# Reading a minibinder's interface with an avian SH2 domain

The target is an SH2 domain-containing protein from Neognathae, the group that includes most living birds.

Target sequence: MGHGGEWWYAGRISRQLAEERLLKCKHPGAFLIRDSESSPGEFSISVNYGQHVQHFKVLREKNGKYFLWEEKFNSLNELVDFYRTTTIAKKQQIFLRDEDQTQEVPSGDGNVQGWGVE

Its binding site centres on a strand carrying H55, F56, K57 and L59. Around this lie a polar pocket formed by R15, R34, S36 and S38, and loops bearing W69, K90 and K91.

Starting minibinder, 92 residues: SEEEAEEELETGLSLEERARLVEEAAAKIAVEGDKAGARKLIKKLTYRDKAKLFRAAERIIEEMAAKDPKKAKEYLPGKDEVYMKIQSALAD

The binder meets the site mainly through helices 4 and 5 and a short C-terminal tail. Each design is made from, and compared with, the best so far, called the incumbent. All structures and binding changes are computational predictions, unconfirmed by measurement.

## 1. Q87D

Can Q87D be regarded as beneficial for engagement of the target?

Result: No, it is predicted to be detrimental. In helix 5, the binder's Q87 rests against target F56 and hydrogen-bonds to the backbone of target K57. The variant cannot be placed reliably, but aspartate is shorter and lacks the amide hydrogens, so it plausibly cannot do the same job.

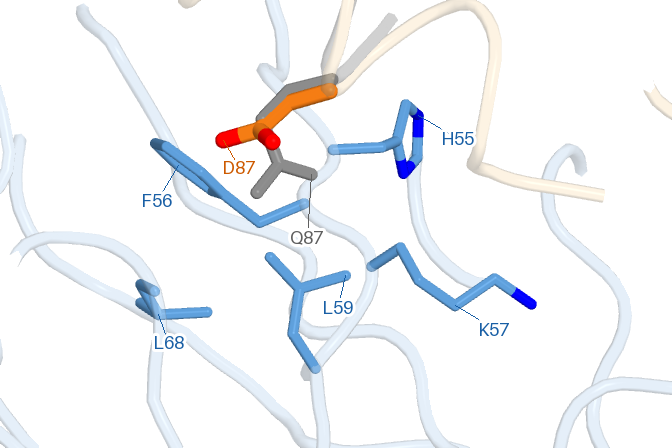
Q87D overlaid on the incumbent's pose near target F56 and K57, with the old side chain gray, the new one orange and target residues blue. Each close-up shows one of several predicted models, with close polar atoms joined by dashes; a bond that most other predictions lack is treated as absent in the text.

## 2. A19E

Does A19E reduce the binder's affinity for the target?

Result: No, predicted affinity stays about the same. Neither alanine nor glutamate at this helix 2 position makes lasting contact with the target, and the edit is not kept.

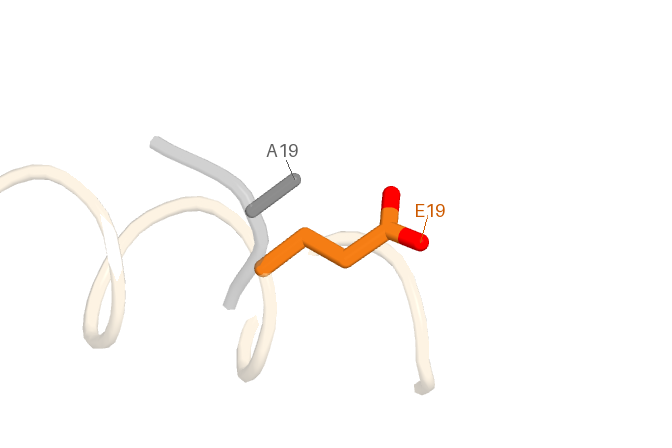
A19E, with no target residue near enough to draw.

## 3. S88D

Is there any binding benefit from S88D?

Result: Yes, a predicted benefit, and the edit is kept. Serine at this helix 5 position only grazes target R15, Q54 and H55. Aspartate forms a salt bridge with that arginine, the likely source of the gain. The backbone of binder A91 also picks up a hydrogen bond to target R34.

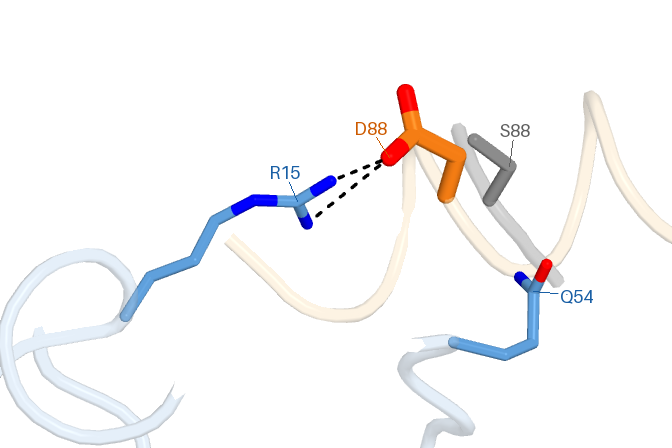
S88D beside target R15 and Q54.

## 4. L90A/D92W

Would you expect L90A/D92W to help this binder engage the target?

Result: No, it is expected to hinder engagement severely. In the incumbent, L90 ends helix 5 against target K57, and D92 in the tail hydrogen-bonds to target S38. No dependable pose emerges for the variant. Lost packing or a bulky ring in the polar pocket could be responsible, but the two effects cannot be separated.

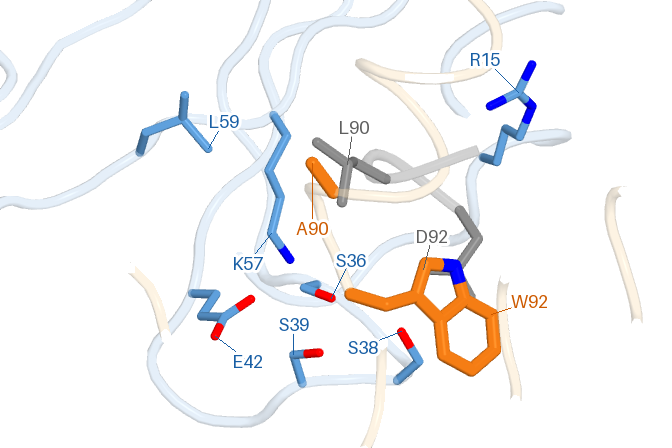
L90A/D92W overlaid on the incumbent's pose, near target S36, S38, K57 and L59.

## 5. Y83L

Can Y83L be regarded as beneficial for engagement of the target?

Result: Yes, the predicted benefit is large, and this design becomes the incumbent. The tyrosine in helix 5 lies against target W69 and hydrogen-bonds to the backbone of target L68. Leucine keeps only the tryptophan contact. Meanwhile, binder F54 reaches target W69 and binder M84 reaches target Y49 and K90, although binder A91 loses its contacts with target R34 and K57. Removing the large ring may let neighbouring side chains settle closer.

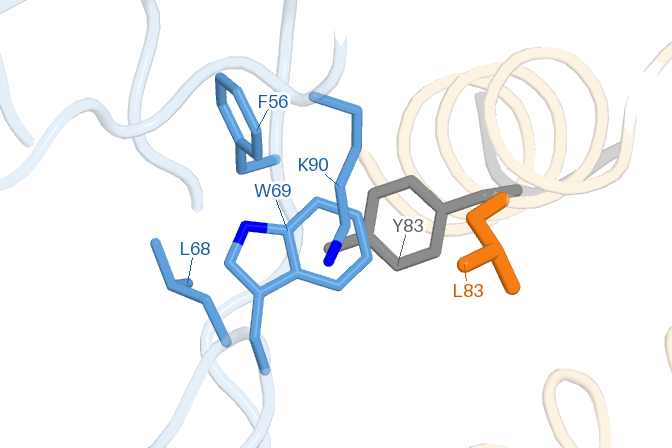
Y83L among target F56, L68, W69 and K90.

## 6. D92Q

Does D92Q reduce the binder's affinity for the target?

Result: Yes, it reduces predicted affinity. The terminal aspartate hydrogen-bonds to target S36 and S38 and to the backbone of target E37 and S38. Glutamine merely brushes target R15 and R34, and it is not enough that binder A91 regains its contacts with target R34 and K57. A short carboxylate seems better suited to this cluster of hydrogen-bond donors.

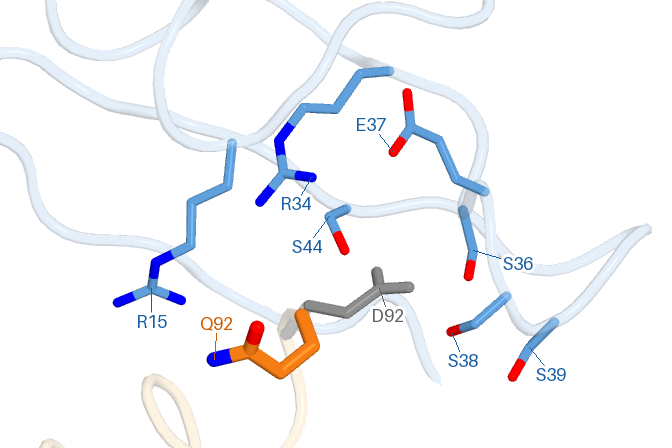
D92Q near target R15, R34, S36, E37 and S38.

## 7. A91E

Is there any binding benefit from A91E?

Result: None, it is a major predicted liability. The tail's A91 sits against target H55 and F56, its backbone hydrogen-bonded to target R15. Glutamate keeps the packing and trades that bond for salt bridges with target R15 and R34 and a hydrogen bond to target S44. Elsewhere, binder D80 loses touch with target K91. These mostly attractive contacts do not explain the result, though confining a larger, charged group may be costly.

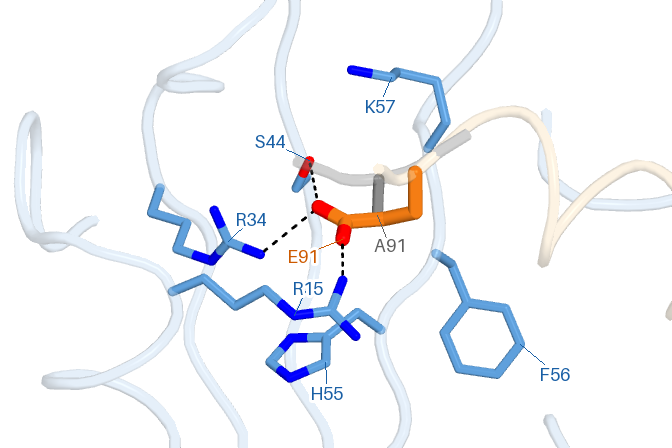
A91E among target R15, R34, S44, H55 and F56.

## 8. D80G

Would you expect D80G to help this binder engage the target?

Result: No, modelled engagement seems unaffected, and the incumbent stays. The aspartate in helix 5 leans on target K90 and K91, which glycine hardly reaches. Binder L83 gains contact with target K90, so the lost packing may be either offset or unimportant.

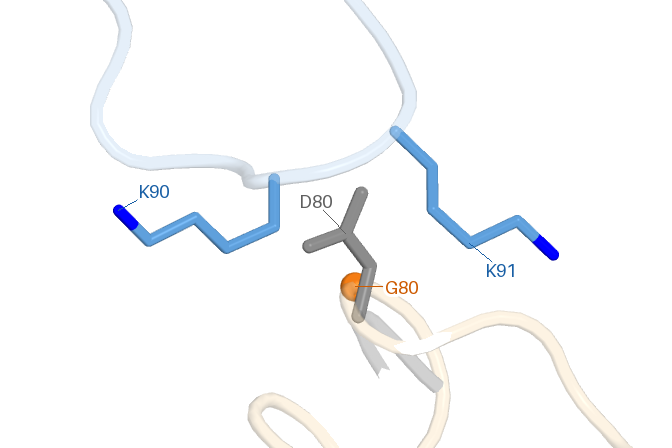
D80G beside target K90 and K91.

## 9. L90F

Can L90F be regarded as beneficial for engagement of the target?

Result: No, it is predicted to be highly detrimental. Both side chains touch target K57, but binder Y47, K50 and F54 lose their respective contacts with target R60, E42 and L59. A new salt bridge from binder E6 to target K62 does not compensate. The rigid ring may push helix 4 away from the surface.

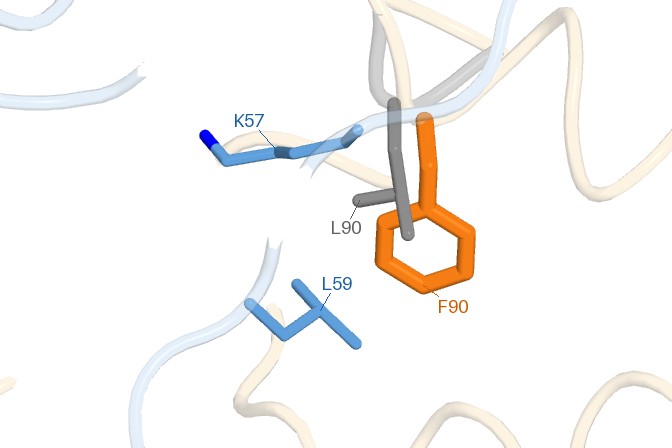
L90F beside target K57 and L59.

## 10. E81D/Q87L

Does E81D/Q87L reduce the binder's affinity for the target?

Result: Yes, predicted affinity falls sharply. Within helix 5, E81 has no persistent target contact, whereas Q87 lies against target F56 and W69 and hydrogen-bonds to the backbone of target K57 and L68. The variant's placement is uncertain. Leucine's side chain cannot form those bonds, making Q87L the likelier cause, although neither edit is tested alone.

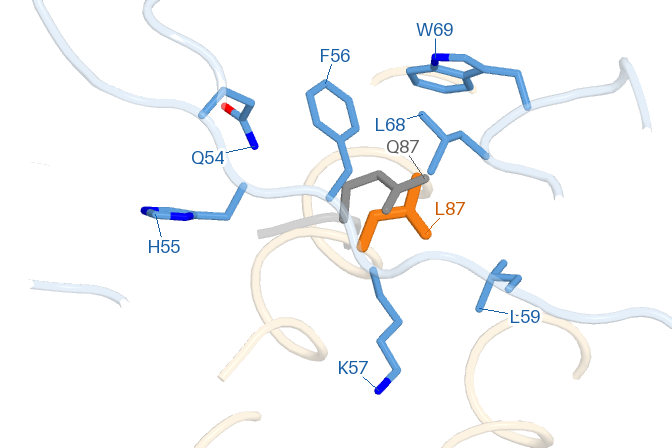
Q87L near target F56, K57, L68 and W69.

## 11. P77A/L90M

Is there any binding benefit from P77A/L90M?

Result: Yes, a predicted benefit, and both helix 5 edits are carried forward. Binder P77 has no stable contact, while A77 makes a backbone hydrogen bond to target K91. Binder M90 keeps leucine's contact with target K57 and extends to target L59, perhaps because it is flexible and unbranched. Either edit, or both, could supply the gain.

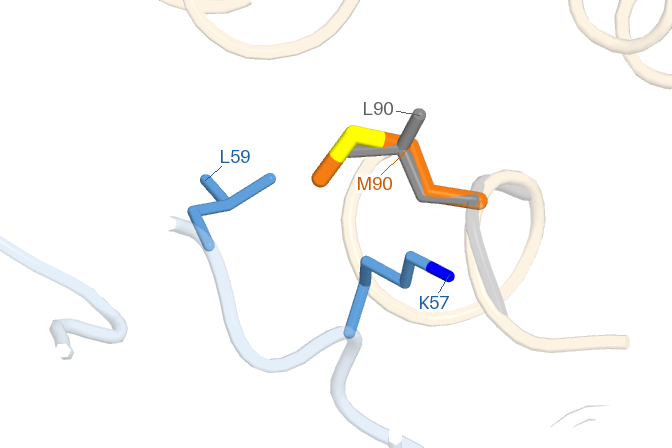
L90M beside target K57 and L59.

## 12. D92Q

Would you expect D92Q to help the current incumbent engage the target?

Result: No, it is again expected to hinder engagement. Aspartate's hydrogen bonds to the target's S36–S38 loop disappear, and glutamine makes only a glancing contact with target K91. A second loss in a different background supports the idea that the carboxylate anchors the tail.

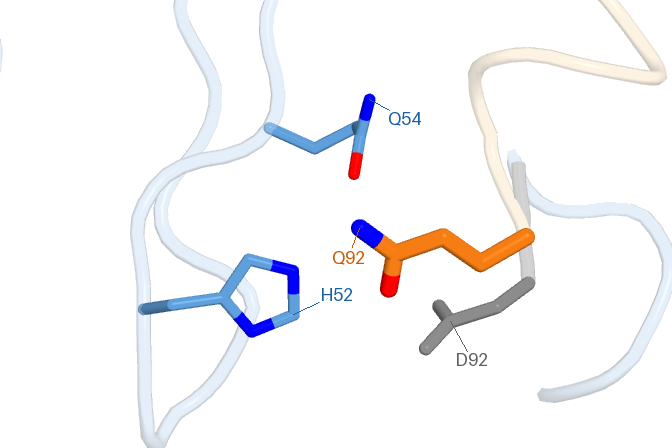
D92Q near target H52 and Q54, with the incumbent overlaid on the new pose.

## 13. F54L

Can F54L be regarded as beneficial for engagement of the target?

Result: Yes, it is computed to be beneficial and joins the incumbent. The phenylalanine in helix 4 touches target L59 and W69, while leucine touches only the tryptophan. Binder E58 also comes near the like-charged target E70. Neither change accounts for the improvement, though a smaller side chain may fit with less strain.

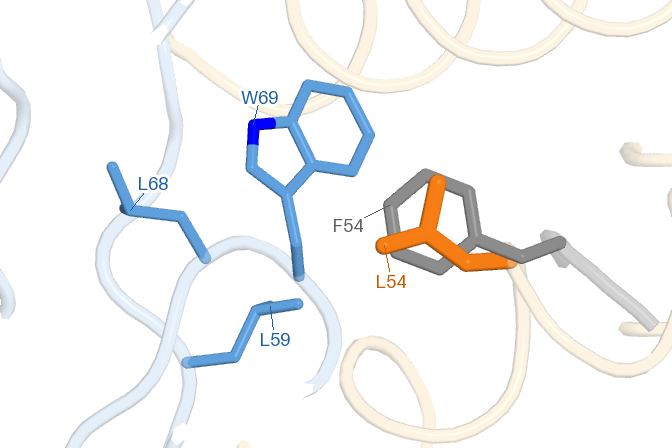
F54L near target L59, L68 and W69.

## 14. L83E

Does L83E reduce the binder's affinity for the target?

Result: No, it leaves predicted affinity about as it is, and leucine stays. Glutamate preserves the contact with target W69 and adds packing and a salt bridge with target K90. Elsewhere, binder E3 pairs with target K62. The cost of stripping water from a charged group may cancel these gains.

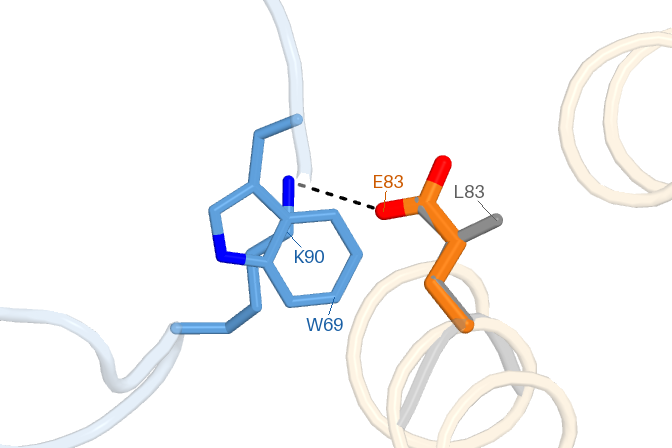
L83E beside target W69 and K90.

## 15. A91Q

Is there any binding benefit from A91Q?

Result: None, it is predicted to be a serious liability. Glutamine still touches target F56 but loses alanine's contact with target H55 and its backbone hydrogen bond to target R15. The binder shifts, and its M84 parts from target Y49. Since glutamine is neutral, size looks like the problem.

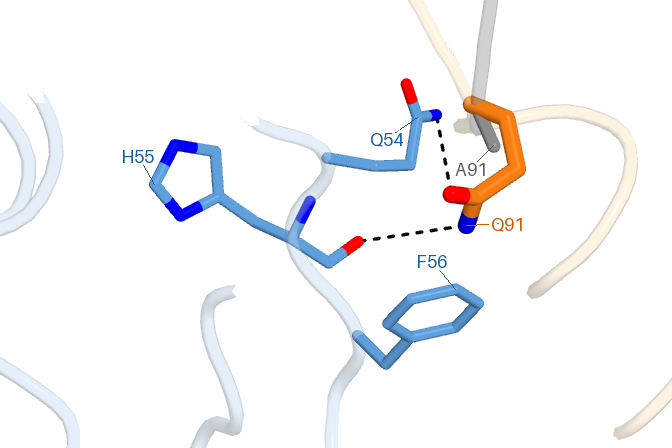
A91Q near target Q54, H55 and F56, with the incumbent overlaid on the new pose.

## 16. K50R

Would you expect K50R to help this binder engage the target?

Result: No, computed engagement seems unaffected, and the edit is dropped. At this helix 4 position, lysine and arginine both form a salt bridge with target E42 and lie near the positive target K57, so the balance of charges probably changes little.

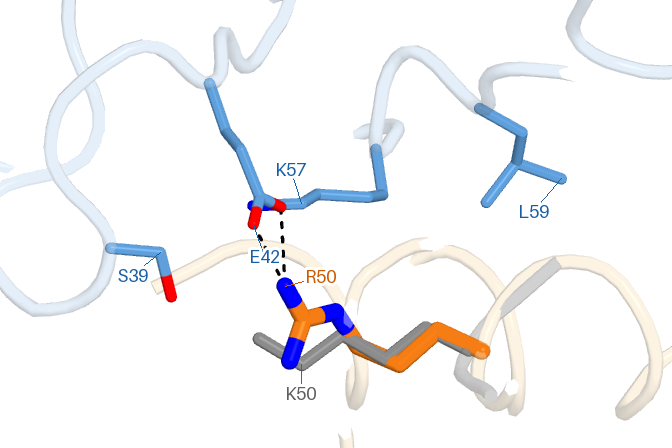
K50R near target S39, E42, K57 and L59.

## 17. A91R

Can A91R be regarded as beneficial for engagement of the target?

Result: No, it is predicted to be strongly detrimental. The binder adopts a different pose. Its position 91 leaves target R15 and H55, lies against target F56, W69 and K90, and hydrogen-bonds to target Y49 and the backbone of target T87 and I88. As with glutamate and glutamine, the side chain appears too large for alanine's niche.

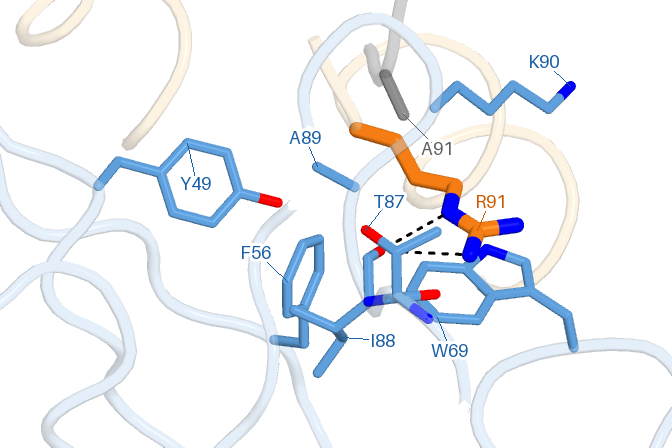
A91R near target Y49, F56, W69 and K90, with the incumbent overlaid on the new pose.

## The best design

Design 13 is the best overall. It carries F54L/P77A/Y83L/S88D/L90M and is predicted to bind far better than the start, with a confidently modelled interface.

Final sequence: SEEEAEEELETGLSLEERARLVEEAAAKIAVEGDKAGARKLIKKLTYRDKAKLLRAAERIIEEMAAKDPKKAKEYLAGKDEVLMKIQDAMAD

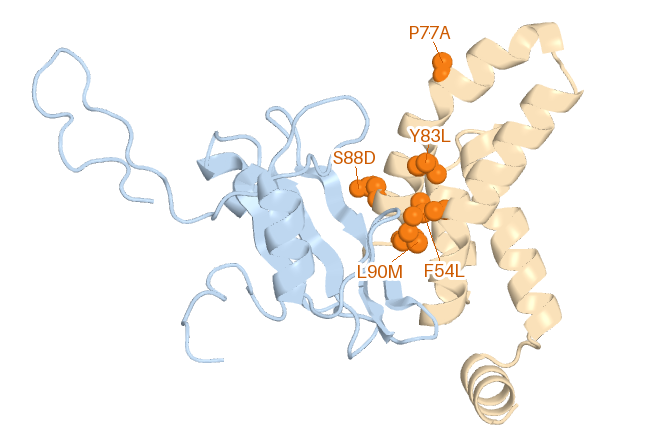
The final complex, with the target pale blue, the binder pale orange and side chains that differ from the start as orange spheres.

## What this target wants from a binder

The predictions favor an interface carried by helix 5 and the tail. On the polar side, they favor short acidic residues: binder D88 pairs with target R15, and binder D92 hydrogen-bonds to the target's S36–S38 loop. In the centre, the amide of binder Q87 engages the target backbone, while the small binder A91 fits against target H55 and F56.

Around target W69, the predictions prefer leucine to the aromatic residues tried at binder positions 54 and 83, with glutamate doing about as well at 83. Binder M84 packs extensively here but is never varied. Methionine at binder position 90 and alanine at 77 are favored as a pair, while positions 19, 50 and 80 tolerate the edits tried.

The predictions argue against enlarging binder A91, putting phenylalanine at 90, giving up glutamine at 87 or replacing aspartate at 92. They also caution against judging an edit by its new contacts alone, since an added salt bridge can accompany a gain, no change or a large loss.